# Reading a nanobody interface through its variants

The target is an orphan protein from an unclassified Pseudoalteromonas, possibly a single domain of it.

Target sequence: MENDINMLSEHIMDLDNLKIEYNPKVIESLKEIREWSMEYVSEQFNAGLSLEDATKKLSTELNKNHPNLTDETIYNIFIYVHFYLCR

Starting nanobody, numbered sequentially along the chain: QVQLQESGGGLVQAGGSLRLSCAASRSDFTIVAMNWYRQPPGMQRELVATIFDGGFTLYADSVKGRFTISRDRARNTVYLQMNSLKPEDTGVYYCNAVAGNSEEQKLKEYWGQGTQVTVSS

Computed backbone of the complex, before any changes:
Amino acid sequence: MENDINMLSEHIMDLDNLKIEYNPKVIESLKEIREWSMEYVSEQFNAGLSLEDATKKLSTELNKNHPNLTDETIYNIFIYVHFYLCR
Amino acid sequence: QVQLQESGGGLVQAGGSLRLSCAASRSDFTIVAMNWYRQPPGMQRELVATIFDGGFTLYADSVKGRFTISRDRARNTVYLQMNSLKPEDTGVYYCNAVAGNSEEQKLKEYWGQGTQVTVSS
């Protein structure tokens, strides 16, 4: 599952309109991680943490809860989170 | 729409230091992250360091503790401080920006032309 998630992570911005065929359960799993990450950072930021500190906490939680995500997947999640929080 | 101009490369002895700069043009685009990549001779381009808009940084394992990415928001400039340089750090260093346009809701990447760093033994 997580290896398949890693292969899909470059498409993190387009999961709702994905142009390629891929296992729907893998798509949904990456969506869940993506959205959880967004909500987590938003909660920490709204509670008064800097975006930098909230992102550091997210990194810790992703490594703990999803230890097989690659550095590329973590980077892509951070891009997604920062894109939508900076809008 | 984002223009990047790198500077600071050169020839340096092993153990030495260099500071690279990347000036970004002013833009209505929101820059999500700024990256430094490098391309060693005969090898693929690799990510070296990232600074996200909020200030969070990431580093490749090969440069942790030796390189520091930083930003001067007033000058729209990102820096890469490179200390304890090794011959294996030799390569062309590229600045990269990941930016979003609110109208398109889409990320775009912008690249500088690169600056040569050569570390001699």
């Amino acid at each position: 599952m997580e290896n398949d998630i890693n292969m899909l992570s470059e498409h993190i911005m387009d999961l709702d309109n994905l142009k390629i065929e891929y296992n729907p359960k893998v798509i949904e799993s990456l969506k869940e991680i993506r959205e959880w990450s967004m909500e987590y950072v938003s909660e920490q930021f709204n509670a008064g943490l800097s975006l930098e500190d909230a992102t550091k906490k997210l990194s810790t939680e992703l490594n703990k809860n999803h230890p097989n995500l690659t550095d590329e997947t973590i980077y892509n999640i951070f891009i997604y989170v920062h894109f939508y929080l900076c809008r | 729409q984002v223009q990047l101009q790198e500077s600071g490369g050169g020839l340096v002895q092993a153990g030495g230091s260099l500071r690279l700069s990347c000036a970004a043009s002013r833009s209505d685009f929101t820059i999500v992250a700024m990256n430094w990549y490098r391309q060693p001779p005969g090898m693929q381009r690799e990510l070296v360091a990232t600074i996200f808009d909020g200030g969070f940084t990431l580093y490749a394992d090969s440069v942790k503790g030796r390189f520091t990415i930083s930003r001067d928001r007033a000058r729209n400039t990102v820096y890469l401080q490179m200390n304890s340089l090794k011959p294996e750090d030799t390569g062309v260093y590229y600045c990269n920006a990941v930016a979003g346009n609110s109208e398109e809701q889409k990320l775009k990447e912008y690249w500088g032309q690169g600056t040569q760093v050569t570390v001699s033994s």

All structures and binding changes here are computed, not measured, with a model scoring each predicted interface.

## 1. F52T/V98I

F52T/V98I is far inferior to the starting baseline by the score. The binder's Phe52, in CDR2, originally packs against target helix residues Tyr75, Phe78, Ile79 and His82, while Val98 in CDR3 meets Ile79. The variant has no reliable pose. Threonine probably cannot cover so broad a patch, though V98I may contribute.

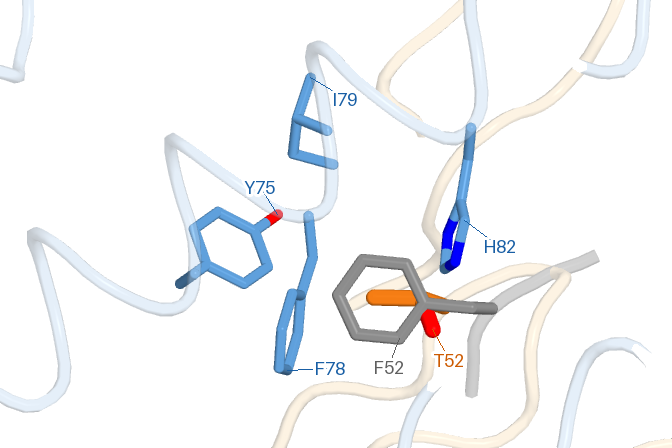
F52T beside target Tyr75, Phe78, Ile79 and His82, with the old side chain gray, the new one orange and target residues blue. Dashes in these pictures mark polar contacts in a single prediction; the description keeps to bonds found in a majority of the models.

## 2. F52M/G100T/L107F

F52M/G100T/L107F also scores far below the baseline, and the model cannot place it confidently. Methionine keeps binder position 52 hydrophobic but lacks a flat ring. In CDR3, Gly100 grazed target Phe83, and Leu107 lay against Met13 and Phe83. Both grow, so crowding is another possibility.

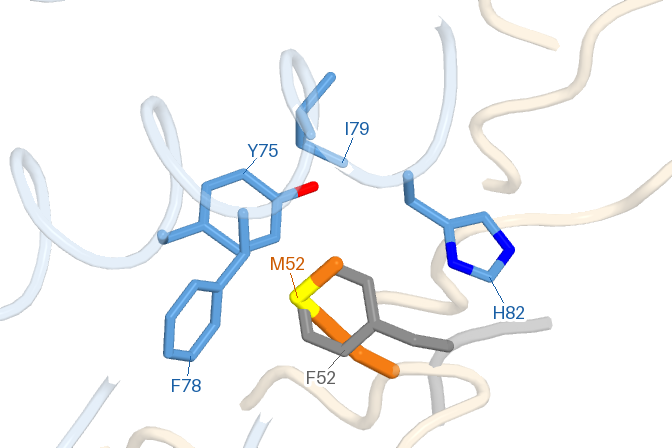
F52M with target Tyr75, Phe78, Ile79 and His82.

## 3. G55A/F56I/L58V

By the score, G55A/F56I/L58V is inferior. In the baseline's CDR2, Gly55 skims target Glu52, Phe56 covers Glu52, Thr55, Lys56 and Phe78, and Leu58 rests on Phe78. Smaller side chains at 56 and 58 may lose that reach, but the new pose is too uncertain to tell.

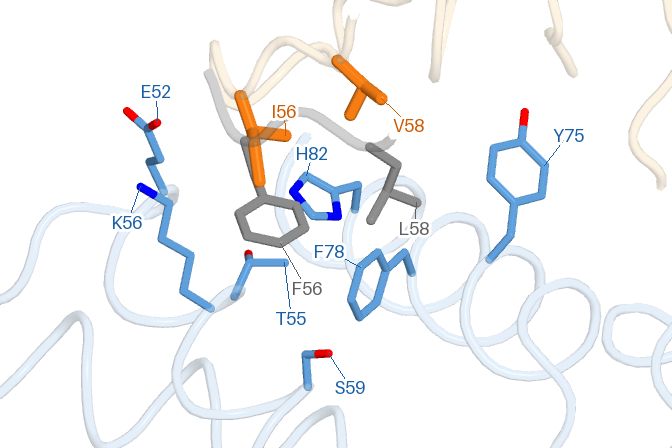
F56I/L58V near target Glu52, Thr55, Lys56, Tyr75 and Phe78.

## 4. V32I/L107P

V32I/L107P proves far superior and becomes the baseline. The binder's Ile32, in CDR1, keeps target His82 and Phe83 but gives up Ile79, and Pro107 retains Met13 and Phe83. Binder Phe56 loses Glu52, while Lys106 gains packing on Met13 and a salt bridge to Asp14. Proline may stiffen CDR3 and position that lysine, although neither substitution is tested alone.

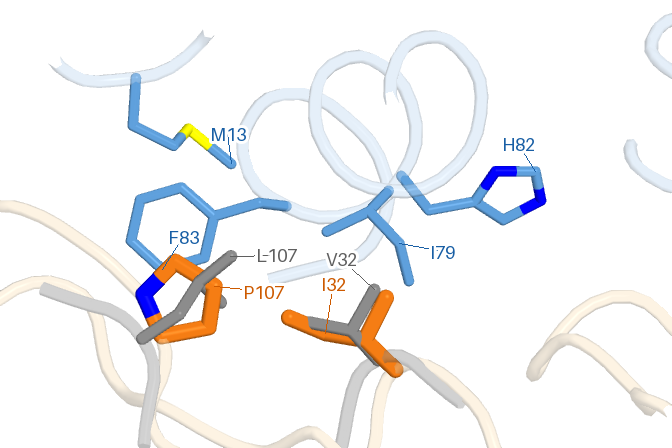
V32I/L107P with target Met13, Ile79, His82 and Phe83.

## 5. T50G/F52L

The score puts T50G/F52L far below the new baseline. Binder Thr50 packed on target Tyr75, which glycine hardly reaches. Leu52 holds Tyr75 and Phe78 but loses Ile79 and His82. New contacts elsewhere, including a backbone hydrogen bond from binder Ile51 to Tyr75, apparently cannot offset the thinner central packing.

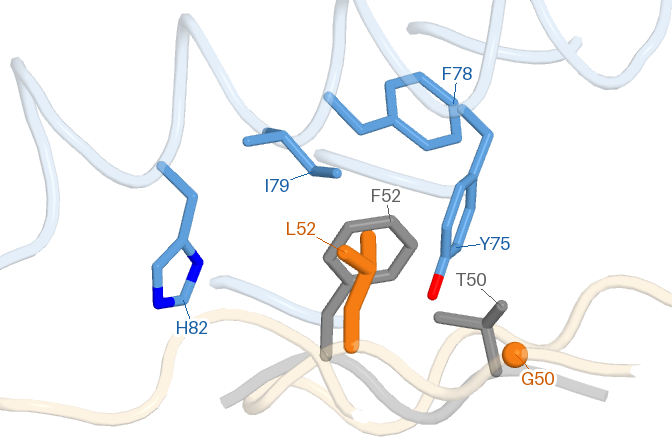
T50G/F52L facing target Tyr75, Phe78, Ile79 and His82.

## 6. G54L/G55F

G54L/G55F is far inferior. The two CDR2 glycines made only glancing contact: Gly54 with target Leu51, Glu52 and His82, and Gly55 with Glu52. Leu54 now brushes only Glu52, and Phe55 packs against it. An acidic residue is a poor partner for this hydrophobic bulk, and losing both glycines may strain the loop.

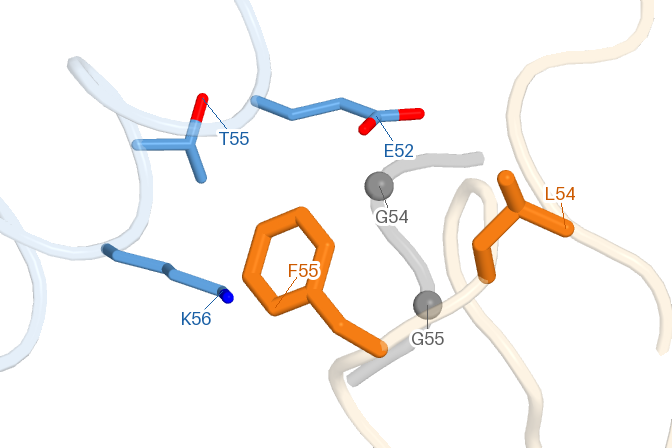
G54L/G55F near target Glu52, Thr55 and Lys56, with the old binder laid onto the new pose.

## 7. G54A/K106S

With G54A/K106S, the score falls far below the baseline. The binder's Ala54 gains packing on target Leu51, and Ser106 still meets Met13, but the salt bridge to Asp14 disappears. Losing that charge pair is the likelier cause, since serine is short and neutral.

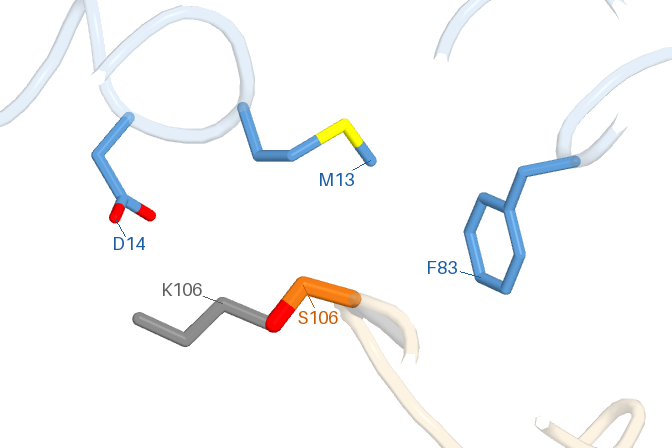
K106S beside target Met13, Asp14 and Phe83.

## 8. A33W/L58S/S102W

A33W/L58S/S102W is far inferior by the score and yields no dependable pose. Tryptophans replace binder Ala33 and Ser102, which lightly touched target Ile79 and Arg87, respectively. Serine replaces the leucine lying on Tyr75 and Phe78. Crowding and lost hydrophobic cover are both plausible.

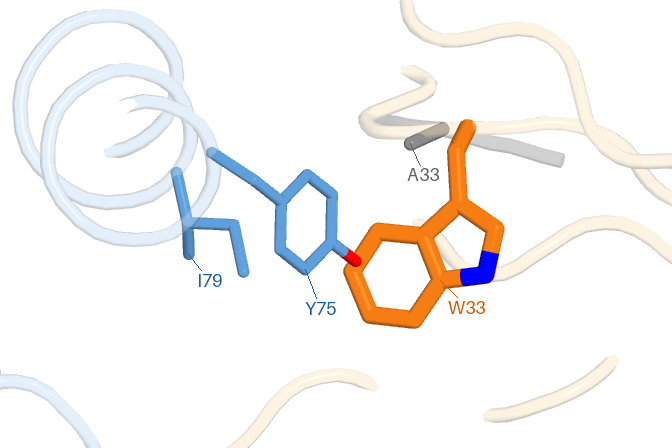
A33W near target Tyr75 and Ile79.

## 9. A33P/G54V

A33P/G54V comes out inferior. Binder Pro33 packs on target Tyr75 and Ile79, and Val54 on Leu51 and His82, where their predecessors barely made contact. However, binder Ile32 loses His82. The added packing may come at the expense of loop shape, but the contacts leave this unresolved.

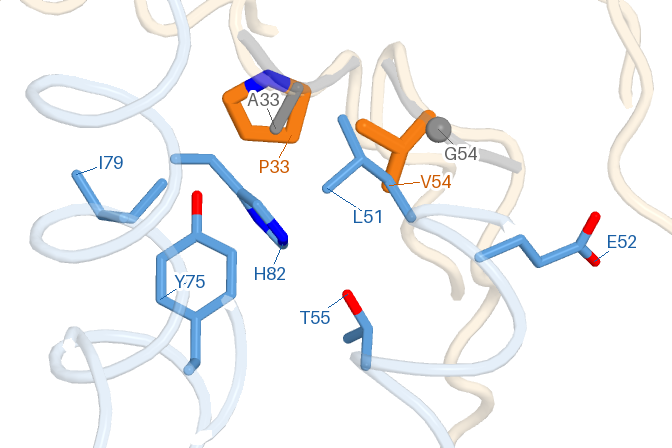
A33P/G54V with target Leu51, Tyr75, Ile79 and His82.

## 10. T30S/D53S/L58M

T30S/D53S/L58M is superior by the score and is carried forward as the baseline. Binder Met58 keeps target Tyr75 and Phe78 and extends to Ile74, while framework Leu47 gains Tyr75. Ser30 loses a faint contact with Cys86. Ser53 skims Leu51, His82 and Cys86, where aspartate skimmed only His82. Methionine's flexible reach may help, as may removing a charge from the interface's edge.

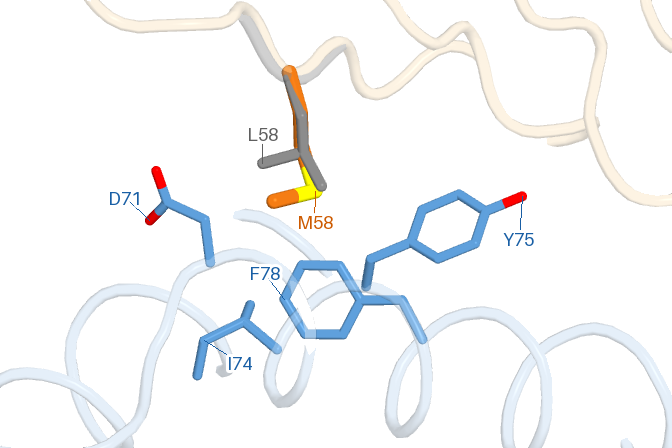
L58M among target Asp71, Ile74, Tyr75 and Phe78.

## 11. F52I/P107I

Against this baseline, F52I/P107I is far inferior. Binder Ile107 keeps proline's partners, but Ile52 loses target Tyr75 and Ile79. Binder Asn35 and Leu47 also stop packing on Tyr75, and gains such as a hydrogen bond from Ser53 to His82 do not compensate. Every replacement of Phe52 has fared badly, suggesting its ring matters, though each came with other substitutions.

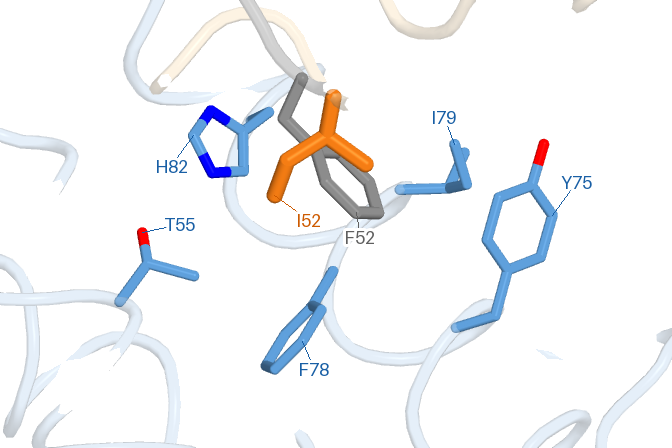
F52I with target Thr55, Tyr75, Phe78, Ile79 and His82.

## 12. I32L/G55L

I32L/G55L scores far below the baseline. Binder Leu32 adds target Ile79, and Leu55 spreads over Glu52, Thr55 and Lys56. Ala33 and Met58 also gain contacts, but Phe56 loses target Thr55, and Asn35 and Leu47 lose their packing on Tyr75. Bulk against this polar patch may shift the binder, so added contacts need not help.

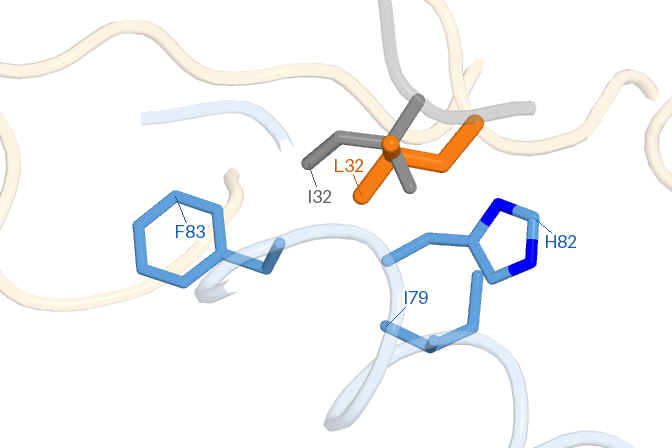
I32L against target Ile79, His82 and Phe83.

## 13. T50R/K106Q

The score rates T50R/K106Q inferior. Binder Arg50 stays on target Tyr75 and forms a salt bridge with Glu72, but Asn35, Leu47 and Met58 all lose packing on that tyrosine, perhaps displaced by arginine. Gln106 retains Met13 while trading the Asp14 salt bridge for a hydrogen bond. Either change could be costly.

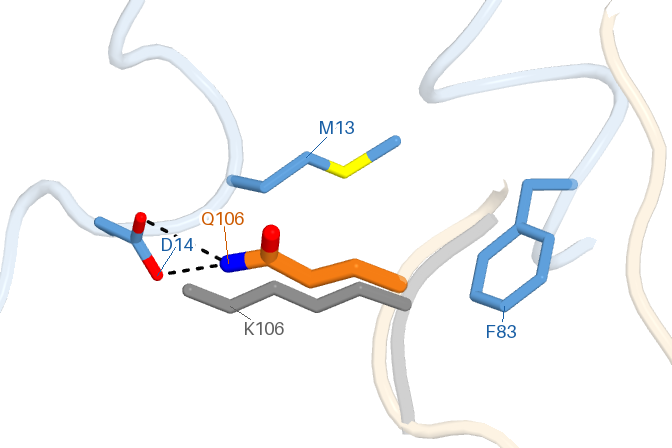
K106Q beside target Met13, Asp14 and Phe83.

## 14. G54S/G100A

G54S/G100A is superior and becomes the baseline. Binder Ser54 packs on target Leu51 and His82 and hydrogen-bonds to the histidine, which the leucine, alanine and valine side chains tried here cannot do. Ala100 turns a grazing contact with Phe83 into packing. Both seem to fill small gaps, and their shares of the gain cannot be separated.

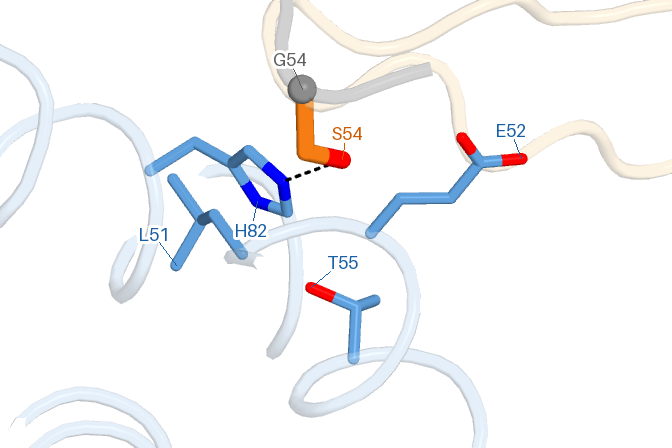
G54S with target Leu51, Glu52, Thr55 and His82.

## 15. S30T/K106R

S30T/K106R is about level by the score, so the baseline stands. Binder Thr30 regains a faint touch on target Cys86. Arg106 loses packing on Met13 but preserves the Asp14 salt bridge. Alongside the serine and glutamine variants, this suggests that positive charge is what counts at 106.

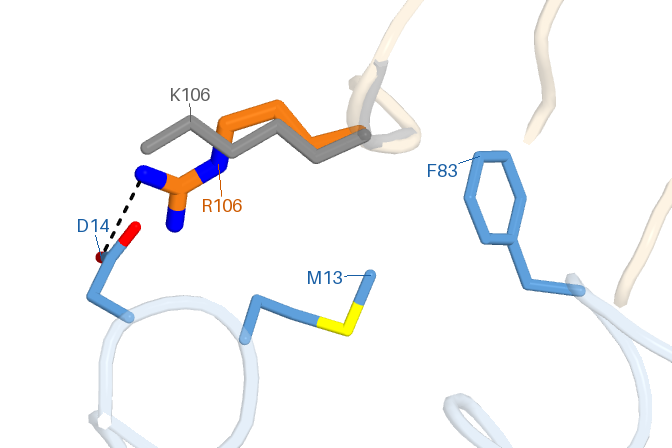
K106R beside target Met13, Asp14 and Phe83.

## 16. V98K/P107K

By the score, V98K/P107K is far inferior. Binder Lys98 keeps target Ile79 and adds Tyr75, but Lys107 loses Met13 and only grazes Ile79 and Phe83. Lys106 also leaves Met13, and Ser102 and Glu104 lose backbone hydrogen bonds to target Arg87. Two charges on a hydrophobic surface probably unsettle CDR3.

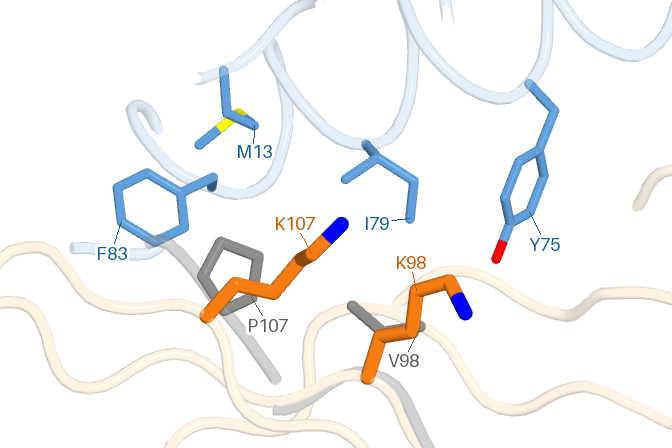
V98K/P107K with target Met13, Tyr75, Ile79 and Phe83.

## What this target wants

The best design is variant 14, which carries T30S/V32I/D53S/G54S/L58M/G100A/L107P and is far superior to the start in predicted binding.

Final sequence: QVQLQESGGGLVQAGGSLRLSCAASRSDFSIIAMNWYRQPPGMQRELVATIFSSGFTMYADSVKGRFTISRDRARNTVYLQMNSLKPEDTGVYYCNAVAANSEEQKPKEYWGQGTQVTVSS

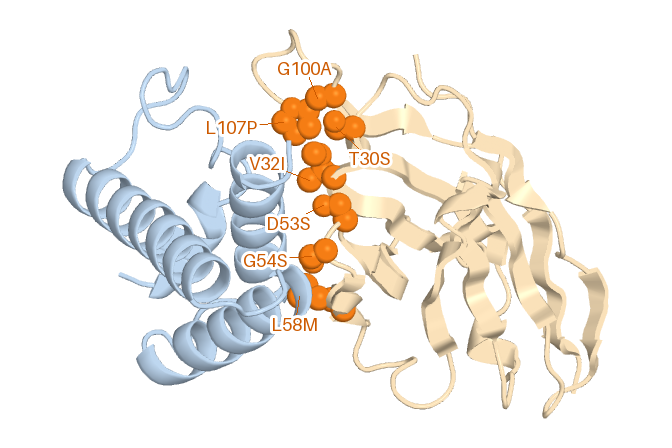
The final complex, with the target pale blue, the binder pale orange and side chains that differ from the start as orange spheres.

The predictions favor close, largely hydrophobic cover of the target helix running from Ile74 to Phe83. The binder's aromatic Phe52 sits at the center, flanked by Phe56 and the long, flexible Met58, with Asn35 and Thr50 on target Tyr75. Binder Ile32, Val98, Ala100 and Pro107 supply compact nonpolar side chains around target Ile79 and Phe83.

At the rim, the predictions favor a small hydrogen-bonding residue at binder position 54 for target His82, and lysine or arginine at 106 for Asp14. The backbone of binder Asn101, Ser102 and Glu104 engages target Arg87. Binder Asp61 lies near target Asp71, a possible repulsion that remains untested.

The modelled results argue against replacing Phe52, shortening 58, adding hydrophobic bulk at 54 or 55, neutralizing 106, and placing charges at 98 and 107. Because every variant combines substitutions, each of these preferences is an inference.